The target is Mediator of RNA polymerase II transcription subunit 11, from Phlebobranchia: MTTPVQVESVEIRVKKLEDIEKKIVSAIHSAGLTMQELSKDKPTDRNLDKHTSTFLQNLDEAETELATQINYLTQVATNHQHEGSCYSARKRAQLFHEAIAQISTQVNEMVSTCSTKPNT

The starting binder is a nanobody: QVQLVESGGGLVQPGGSLRLSCAASGISIKYAIVGWYRQAPGKQRELVARSAILSPPKYADSVKGRFTISRDNDKSTVYLQMNSLKPEDTAVYYCNIDYLSGGSLTLQESWGQGTQVTVSS

Predicted structure:
Amino acid sequence: MTTPVQVESVEIRVKKLEDIEKKIVSAIHSAGLTMQELSKDKPTDRNLDKHTSTFLQNLDEAETELATQINYLTQVATNHQHEGSCYSARKRAQLFHEAIAQISTQVNEMVSTCSTKPNT
Amino acid sequence: QVQLVESGGGLVQPGGSLRLSCAASGISIKYAIVGWYRQAPGKQRELVARSAILSPPKYADSVKGRFTISRDNDKSTVYLQMNSLKPEDTAVYYCNIDYLSGGSLTLQESWGQGTQVTVSS
């Protein structure tokens, strides 16, 4: 028998998911600010760096915390009998985690590409 | 809680080399904007080098080709390799890091205490 997973209350789990949502919203907002800066006649490297740094870090933190929540749900489902409603929530969380991981990978590649195409 | 500790300064002859280090504790520098500034006596503090994710490192014109900024994310340490040093490079060199705290949308700025670099015969 593996080490037992401590069961968290619904209120604590909802709060953790809300915090992840806030980081995703902040990441989307920072991506928007990056695009807005790129549309200017004279975008500044300082502003681009600031918005992309904020975007990437919020996205990485959201991915990490979401992975933690998926591991919790997986362990609870394994340890707590046949909860069919828990299966659907776990699948949705896993799909979000994969989507966030793919977005993070694509953004890192885009940042590298933009870094190799200076206009001076 | 964030602390920046510079090291590697000292006295060196013209044409010599120094490597400055800035150890950042309490934060990750993986996505941070990192930089080196310097202030000579009687002068304003000026940017020497800056590194971020989006763009290539930026350098002051007076140091291009001689100085190289780099970082080691695993050690949370920023470096400035200074080659072909000139007396004009004599200054206090400051580490500067813009980082994101606690999922904030706003970067926080932190500065080191500075390390003296003196280039003279």
């Amino acid at each position: 028998m593996t080490t037992p997973v401590q069961v968290e209350s619904v209120e604590i789990r909802v709060k953790k998911l809300e915090d992840i949502e806030k980081k995703i919203v902040s990441a989307i907002h920072s991506a928007g600010l990056t695009m807005q800066e790129l549309s200017k006649d004279k975008p500044t490297d300082r502003n681009l760096d600031k918005h992309t740094s904020t975007f990437l870090q919020n996205l990485d933190e959201a991915e990490t915390e979401l992975a933690t929540q998926i591991n919790y749900l997986t362990q609870v489902a394994t340890n707590h009998q046949h909860e069919g409603s828990c299966y659907s929530a776990r699948k949705r969380a896993q799909l979000f985690h994969e989507a966030i991981a793919q977005i993070s990978t694509q953004v890192n590649e885009m940042v590298s590409t933009c870094s190799t195409k200076p206009n001076t | 809680q964030v602390q920046l500790v510079e090291s590697g300064g000292g006295l060196v002859q013209p044409g010599g080399s120094l490597r400055l280090s800035c150890a950042a504790s309490g934060i990750s520098i993986k996505y941070a904007i990192v930089g080196w500034y310097r202030q000579a006596p009687g002068k304003q503090r000026e940017l020497v080098a800056r590194s971020a994710i989006l763009s290539p490192p930026k350098y002051a014109d007076s140091v291009k080709g001689r100085f190289t900024i780099s970082r080691d994310n695993d050690k949370s340490t920023v470096y400035l390799q200074m080659n072909s040093l000139k007396p004009e490079d004599t200054a206090v060199y400051y580490c500067n890091i813009d980082y994101l705290s606690g999922g904030s949308l706003t970067l926080q700025e932190s500065w080191g205490q500075g390390t003296q670099v003196t280039v003279s015969s």

The site is helical. The binder's CDR2 meets target Asp45, Asp49 and Thr52, its CDR1 lies along target Asp49 to Asp60, and its CDR3 reaches target Ser26, Lys50, Gln57 and Asn58. Numbering runs sequentially along each chain, without an antibody scheme. Every structure and effect described here is computed, not measured. Each mutant is made from, and compared with, the baseline, meaning the best design so far.

## Ser55Ala

Problem: Is predicted binding gained or reduced with Ser55Ala in CDR2?

Solution: Neither; it is about the same, and the baseline stays. Serine and alanine both just graze target Asp49, so the serine hydroxyl seems to contribute little. Elsewhere, binder Glu109 gains a salt bridge to target Arg46, while binder Arg50 brings a like charge near that same arginine.

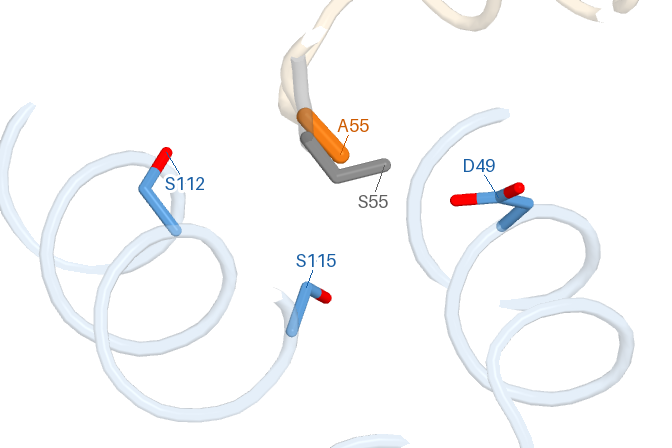
Ser55Ala is shown with the old side chain in gray, the new one in orange, and target Asp49, Ser112 and Ser115 in blue. Each close-up shows one of several predicted models, with close polar atoms joined by dashes; the text counts only contacts that most of the models share.

## Leu54Ile and Ser55Thr

Problem: Could Leu54Ile with Ser55Thr, both in CDR2, give the binder a tighter hold?

Solution: Yes, a tighter hold is predicted, and both replacements enter the baseline. Ile54 keeps leucine's contact with target Thr52 and adds Val111. Where serine only brushes target Asp49, Thr55 hydrogen-bonds to it and rests against both Asp45 and Asp49. Threonine's hydroxyl plausibly suits this acidic patch while its methyl adds packing, but neither replacement can be credited alone.

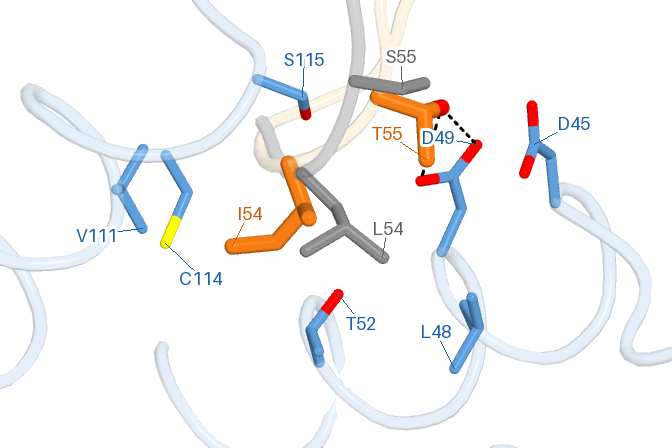
Leu54Ile and Ser55Thr are shown with target Asp45, Asp49, Thr52 and Val111.

## Tyr31Arg

Problem: Is the CDR1 mutant Tyr31Arg expected to keep, gain or lose binding?

Solution: It is likely to keep it, and Tyr31 stays. Both residues lie against target Leu56, Gln57 and Asp60. Arginine adds a salt bridge to Asp60 and hydrogen bonds to target Gln57 and Asn108, while binder Ile54 loses target Val111. The new polar bonds may only repay the cost of shedding water.

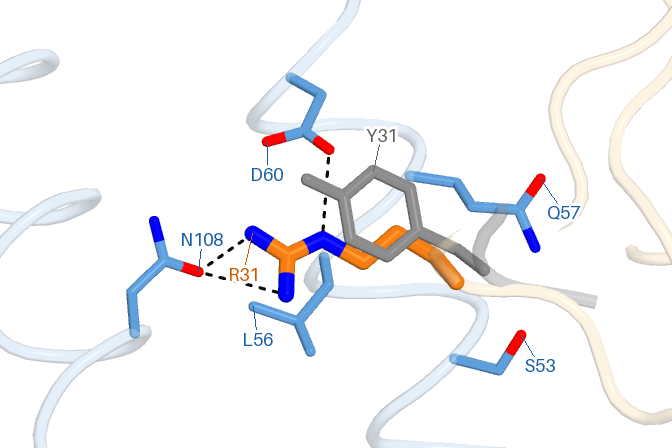
Tyr31Arg is shown with target Leu56, Gln57, Asp60 and Asn108.

## Ile33Val and Thr106Asn

Problem: Is binding gained or reduced with Ile33Val in CDR1 and Thr106Asn in CDR3?

Solution: Reduced, by prediction, so neither is kept. Ile33 touches target Asp49, Lys50 and Ser53, whereas the shorter valine reaches only Asp49. Binder position 106 has no stable contact either way. Lost packing is the likelier cause, though the replacements are not separated.

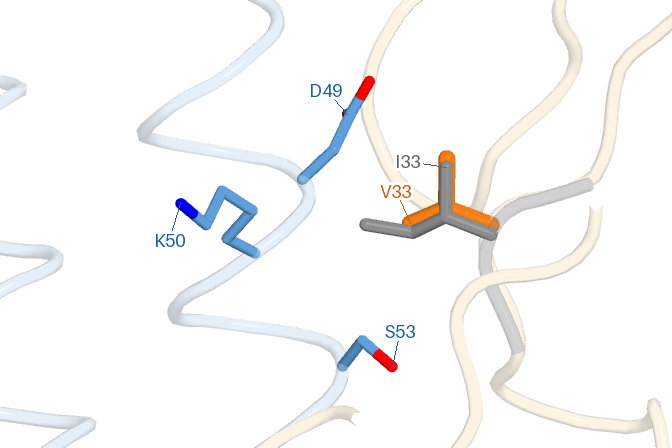
Ile33Val is shown with target Asp49, Lys50 and Ser53.

## Ala52Met and Asp98Trp

Problem: Could Ala52Met in CDR2 with Asp98Trp in CDR3 tighten the hold?

Solution: No, the modelled hold is far looser, and the baseline stands. Ala52 sits against target Asp49, while Asp98 has no lasting target partner. The mutant cannot be placed reliably, so its contacts are unknown. Added bulk at either position may crowd the interface.

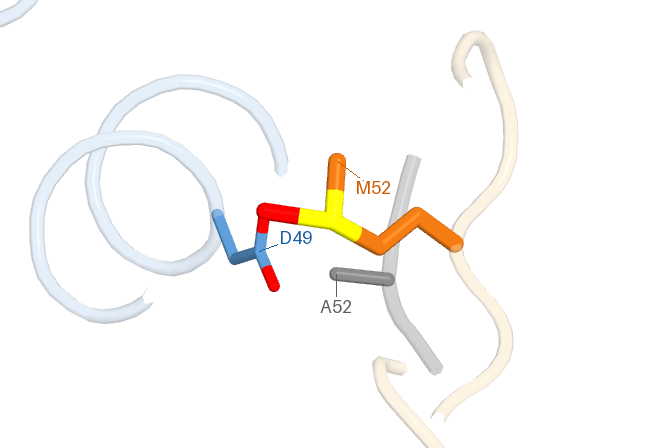
Ala52Met is shown with target Asp49.

## Ala52Val and Leu100Phe

Problem: Should we expect Ala52Val with Leu100Phe, in CDR2 and CDR3, to keep, gain or lose binding?

Solution: Expect a large loss; both are dropped. In the baseline, Ala52 meets target Asp49, and Leu100 meets target Gln57 and Asn58. No trustworthy arrangement emerges for the mutant. Both side chains grow, and either might be too large for its place.

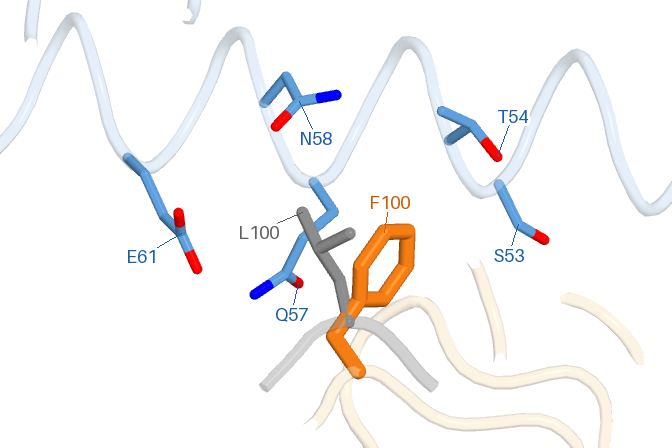
Leu100Phe is shown with target Thr54, Gln57, Asn58 and Glu61.

## Tyr31Ser and Thr55Arg

Problem: Is binding gained or reduced with Tyr31Ser and Thr55Arg?

Solution: Predicted binding is greatly reduced, and neither is carried forward. The mutant's position on the target is uncertain. Serine probably cannot cover target Leu56, Gln57 and Asp60 as tyrosine does. Arginine complements the charge of target Asp45 and Asp49, but may be too long to reproduce threonine's close fit.

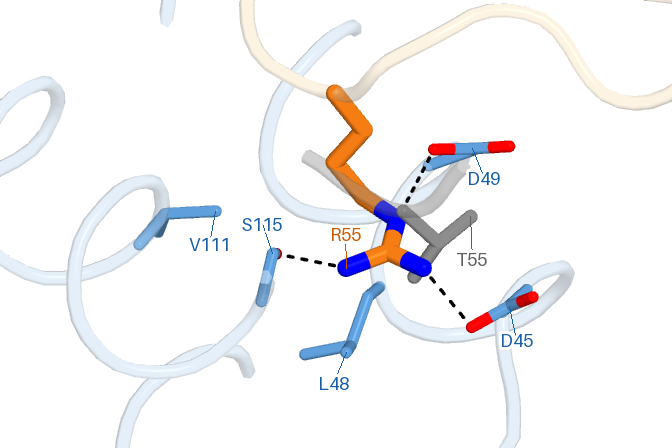
Thr55Arg is shown with target Asp45, Leu48 and Asp49.

## Tyr31Thr and Ile33Glu

Problem: Could Tyr31Thr with Ile33Glu, both in CDR1, give a tighter hold?

Solution: No, a much looser hold is computed, and the baseline is unchanged. There is no dependable model of the new contacts. Threonine removes the ring that covers target Leu56, Gln57 and Asp60, and glutamate puts a negative charge where isoleucine touches target Asp49. Lost packing, repulsion or both could be responsible.

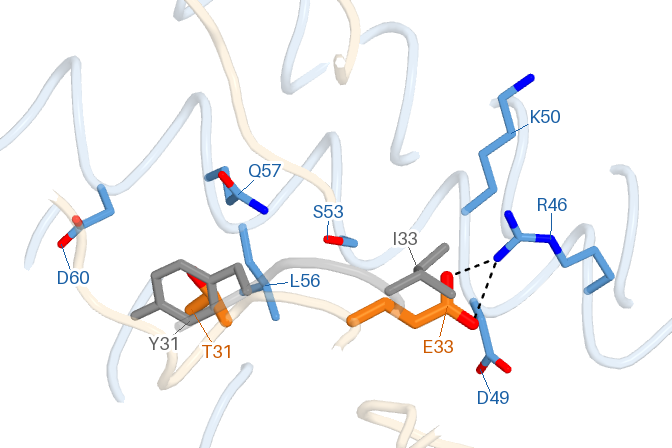
Tyr31Thr and Ile33Glu are shown with target Asp49, Lys50, Ser53, Leu56, Gln57 and Asp60.

## Asp98Glu

Problem: Is the CDR3 mutant Asp98Glu expected to keep, gain or lose binding?

Solution: It is likely to gain binding, and it becomes the baseline. Aspartate makes no consistent contact, but glutamate forms a salt bridge with target Arg46. One extra methylene apparently brings the same charge within reach. Binder Arg50 also settles against Arg46, their repulsion perhaps eased by the acid, while binder Leu107 loses target Ser53.

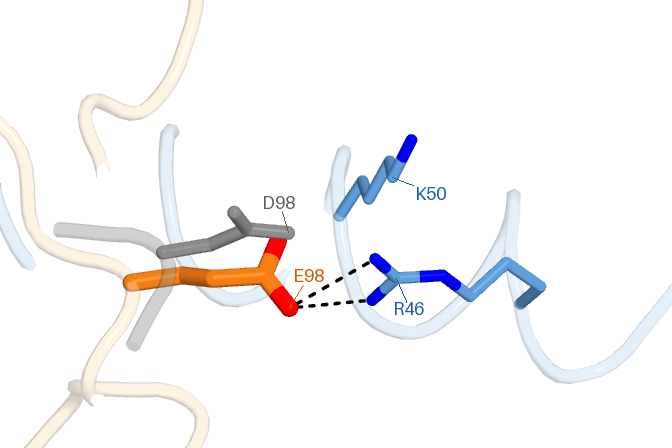
Asp98Glu is shown with target Arg46 and Lys50.

## Leu100Phe

Problem: Is binding gained or reduced with Leu100Phe alone?

Solution: Reduced, in the prediction, so leucine stays. Leu100 here touches target Thr54, Gln57 and Asn58; phenylalanine trades Thr54 for Glu61. A large aromatic ring seems ill suited to this polar stretch. The loss is milder than when paired with Ala52Val, hinting that Val52 also does harm, although the baselines differ.

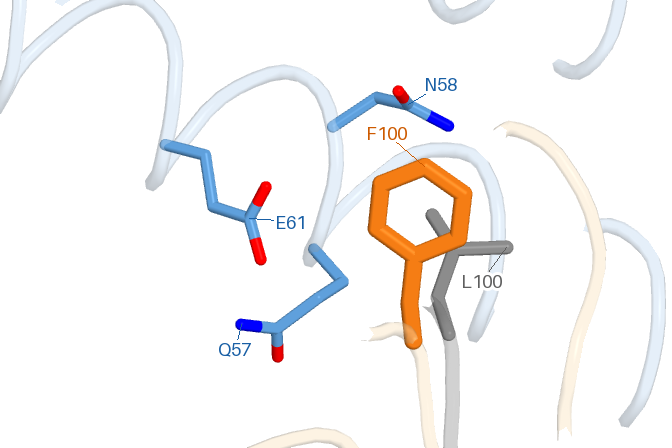
Leu100Phe is shown with target Gln57, Asn58 and Glu61.

## Leu107Ile

Problem: Could Leu107Ile in CDR3 strengthen the binder's hold?

Solution: No, the predicted hold is looser, and Leu107 remains. Leucine rests on target Lys50 and Thr54, whereas isoleucine only skims these and Ser53. The two are the same size, so moving the branch toward the backbone probably spoils the fit against the helix.

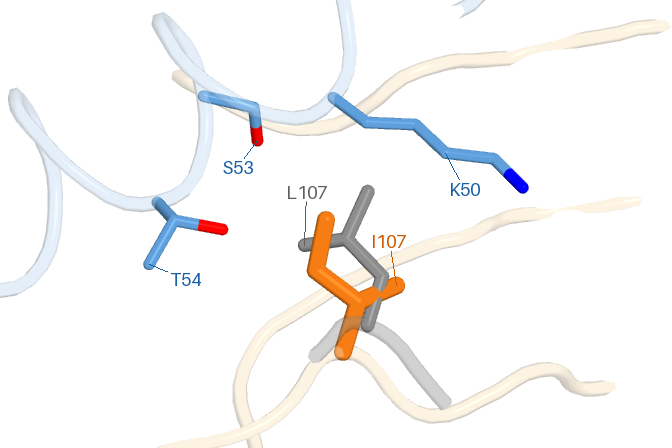
Leu107Ile is shown with target Lys50, Ser53 and Thr54.

## Ile53Val

Problem: Would the CDR2 mutant Ile53Val be expected to keep, gain or lose binding?

Solution: It is likely to keep it, and the baseline retains Ile53. Both side chains make a hydrophobic contact with target Leu56, so isoleucine's extra carbon appears dispensable.

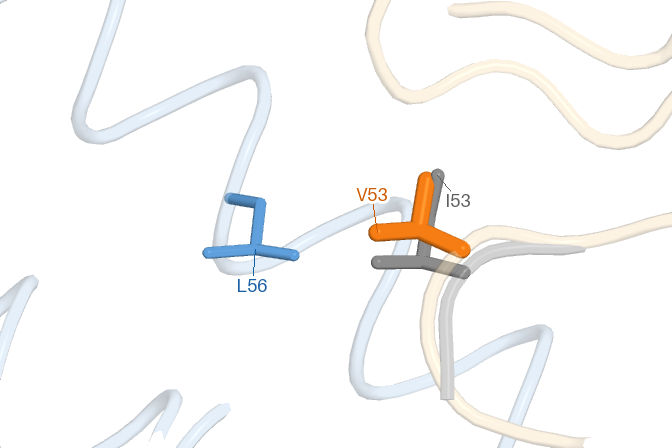
Ile53Val is shown with target Leu56.

## Ala52Gln

Problem: Is binding gained or reduced with Ala52Gln?

Solution: Computed binding is reduced, and alanine stays. In place of alanine's simple contact with target Asp49, glutamine hydrogen-bonds to that residue's backbone and to target Thr52, and touches Ser53. Its neighbours shift, however: binder Thr55 loses its packing against target Asp45 and Asp49, and binder Arg50 exchanges packing against target Arg46 for a salt bridge to Asp49. A larger residue here seems to disturb more than its new bonds repay.

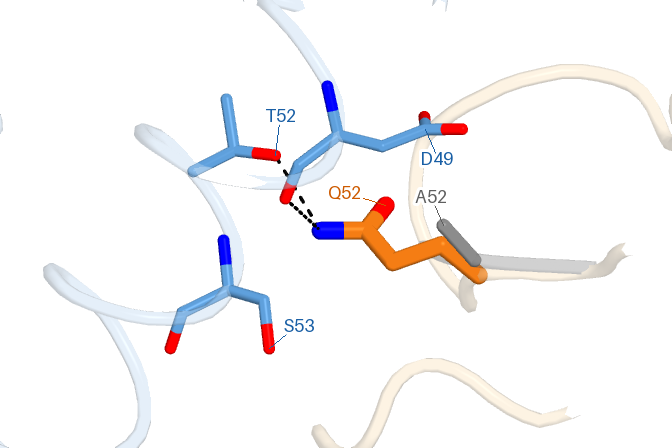
Ala52Gln is shown with target Asp49, Thr52 and Ser53.

## Leu100Val

Problem: Could Leu100Val give the binder a tighter hold?

Solution: Yes, the modelled hold is tighter, and Val100 joins the baseline. Valine keeps leucine's contacts with target Thr54 and Gln57, gives up Asn58, and adds a backbone hydrogen bond to Gln57. Binder Lys58 also gains a salt bridge to target Asp45. The smaller side chain may let CDR3 approach more closely, consistent with phenylalanine's poorer showing.

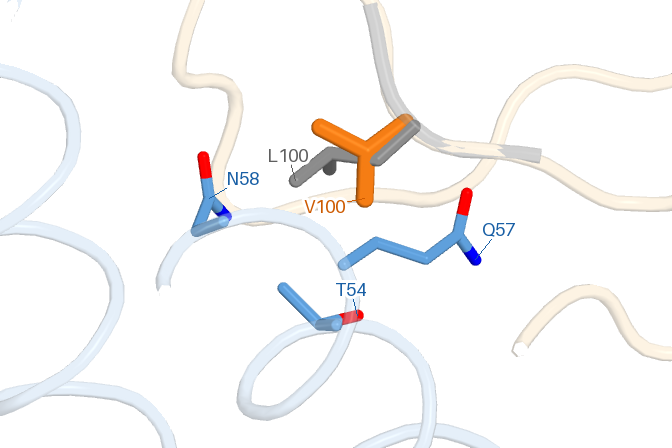
Leu100Val is shown with target Thr54, Gln57 and Asn58.

## Ile54Ala and Val100Leu

Problem: Is a mutant with Ile54Ala and Val100Leu expected to keep, gain or lose binding?

Solution: It is likely to lose binding, so neither is adopted. Ala54 still touches target Leu48 and Thr52 but no longer reaches Val111. Leu100 swaps target Thr54 for Asn58 and keeps the backbone bond to Gln57, so that bond does not require valine. Further along CDR3, Gly103 and Ser104 lose backbone hydrogen bonds to target Ser26 and Asn58, respectively, and Leu105 loses target His29. Either replacement, or both, could contribute.

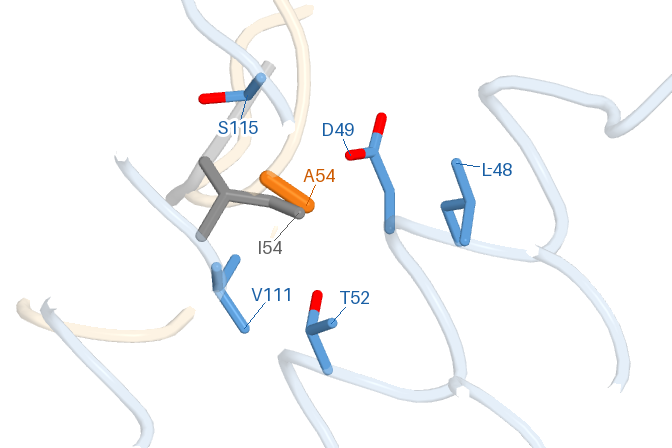
Ile54Ala is shown with target Leu48, Thr52, Val111 and Ser115.

## What this target wants

The best design carries Leu54Ile, Ser55Thr, Asp98Glu and Leu100Val, and is predicted to bind far better than the starting nanobody: QVQLVESGGGLVQPGGSLRLSCAASGISIKYAIVGWYRQAPGKQRELVARSAIITPPKYADSVKGRFTISRDNDKSTVYLQMNSLKPEDTAVYYCNIEYVSGGSLTLQESWGQGTQVTVSS

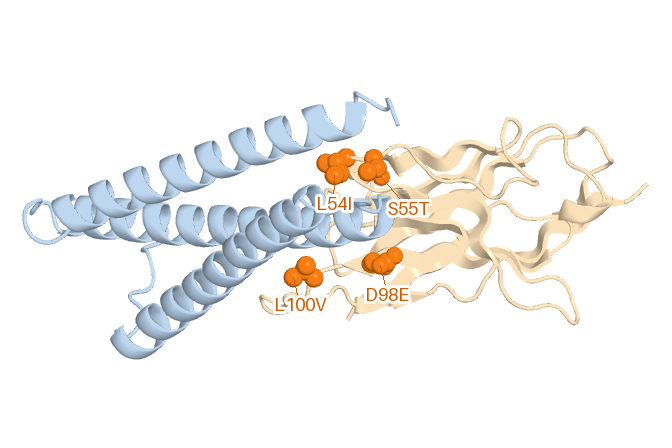
The whole final complex is shown with the target in pale blue, the binder in pale orange, and side chains that differ from the start as orange spheres.

The predictions favor close-fitting side chains along the target helix from Asp45 to Asp60. At its charged end, they favor binder Glu98 reaching target Arg46, binder Lys58 pairing with target Asp45, and binder Thr55 hydrogen-bonding to target Asp49. Thr55 is supported only together with Ile54, which covers target Leu48, Thr52 and Val111.

Along the rest of the helix, the favored binder has tiny alanine at 52, isoleucine at 33, leucine at 107 and compact valine at 100, with the CDR3 backbone bonding to target Ser26, Gln57 and Asn58. Binder position 31 accepts either of two large side chains, tyrosine or arginine, and position 53 accepts isoleucine or valine.

The predictions argue against enlarging Ala52, placing phenylalanine at 100 or moving the branch at 107. On the weaker evidence of paired replacements, they also discourage shrinking 31, 33 or 54, and introducing glutamate at 33, arginine at 55 or tryptophan at 98. Extra polar bonds appear to help only when the surrounding fit is largely preserved.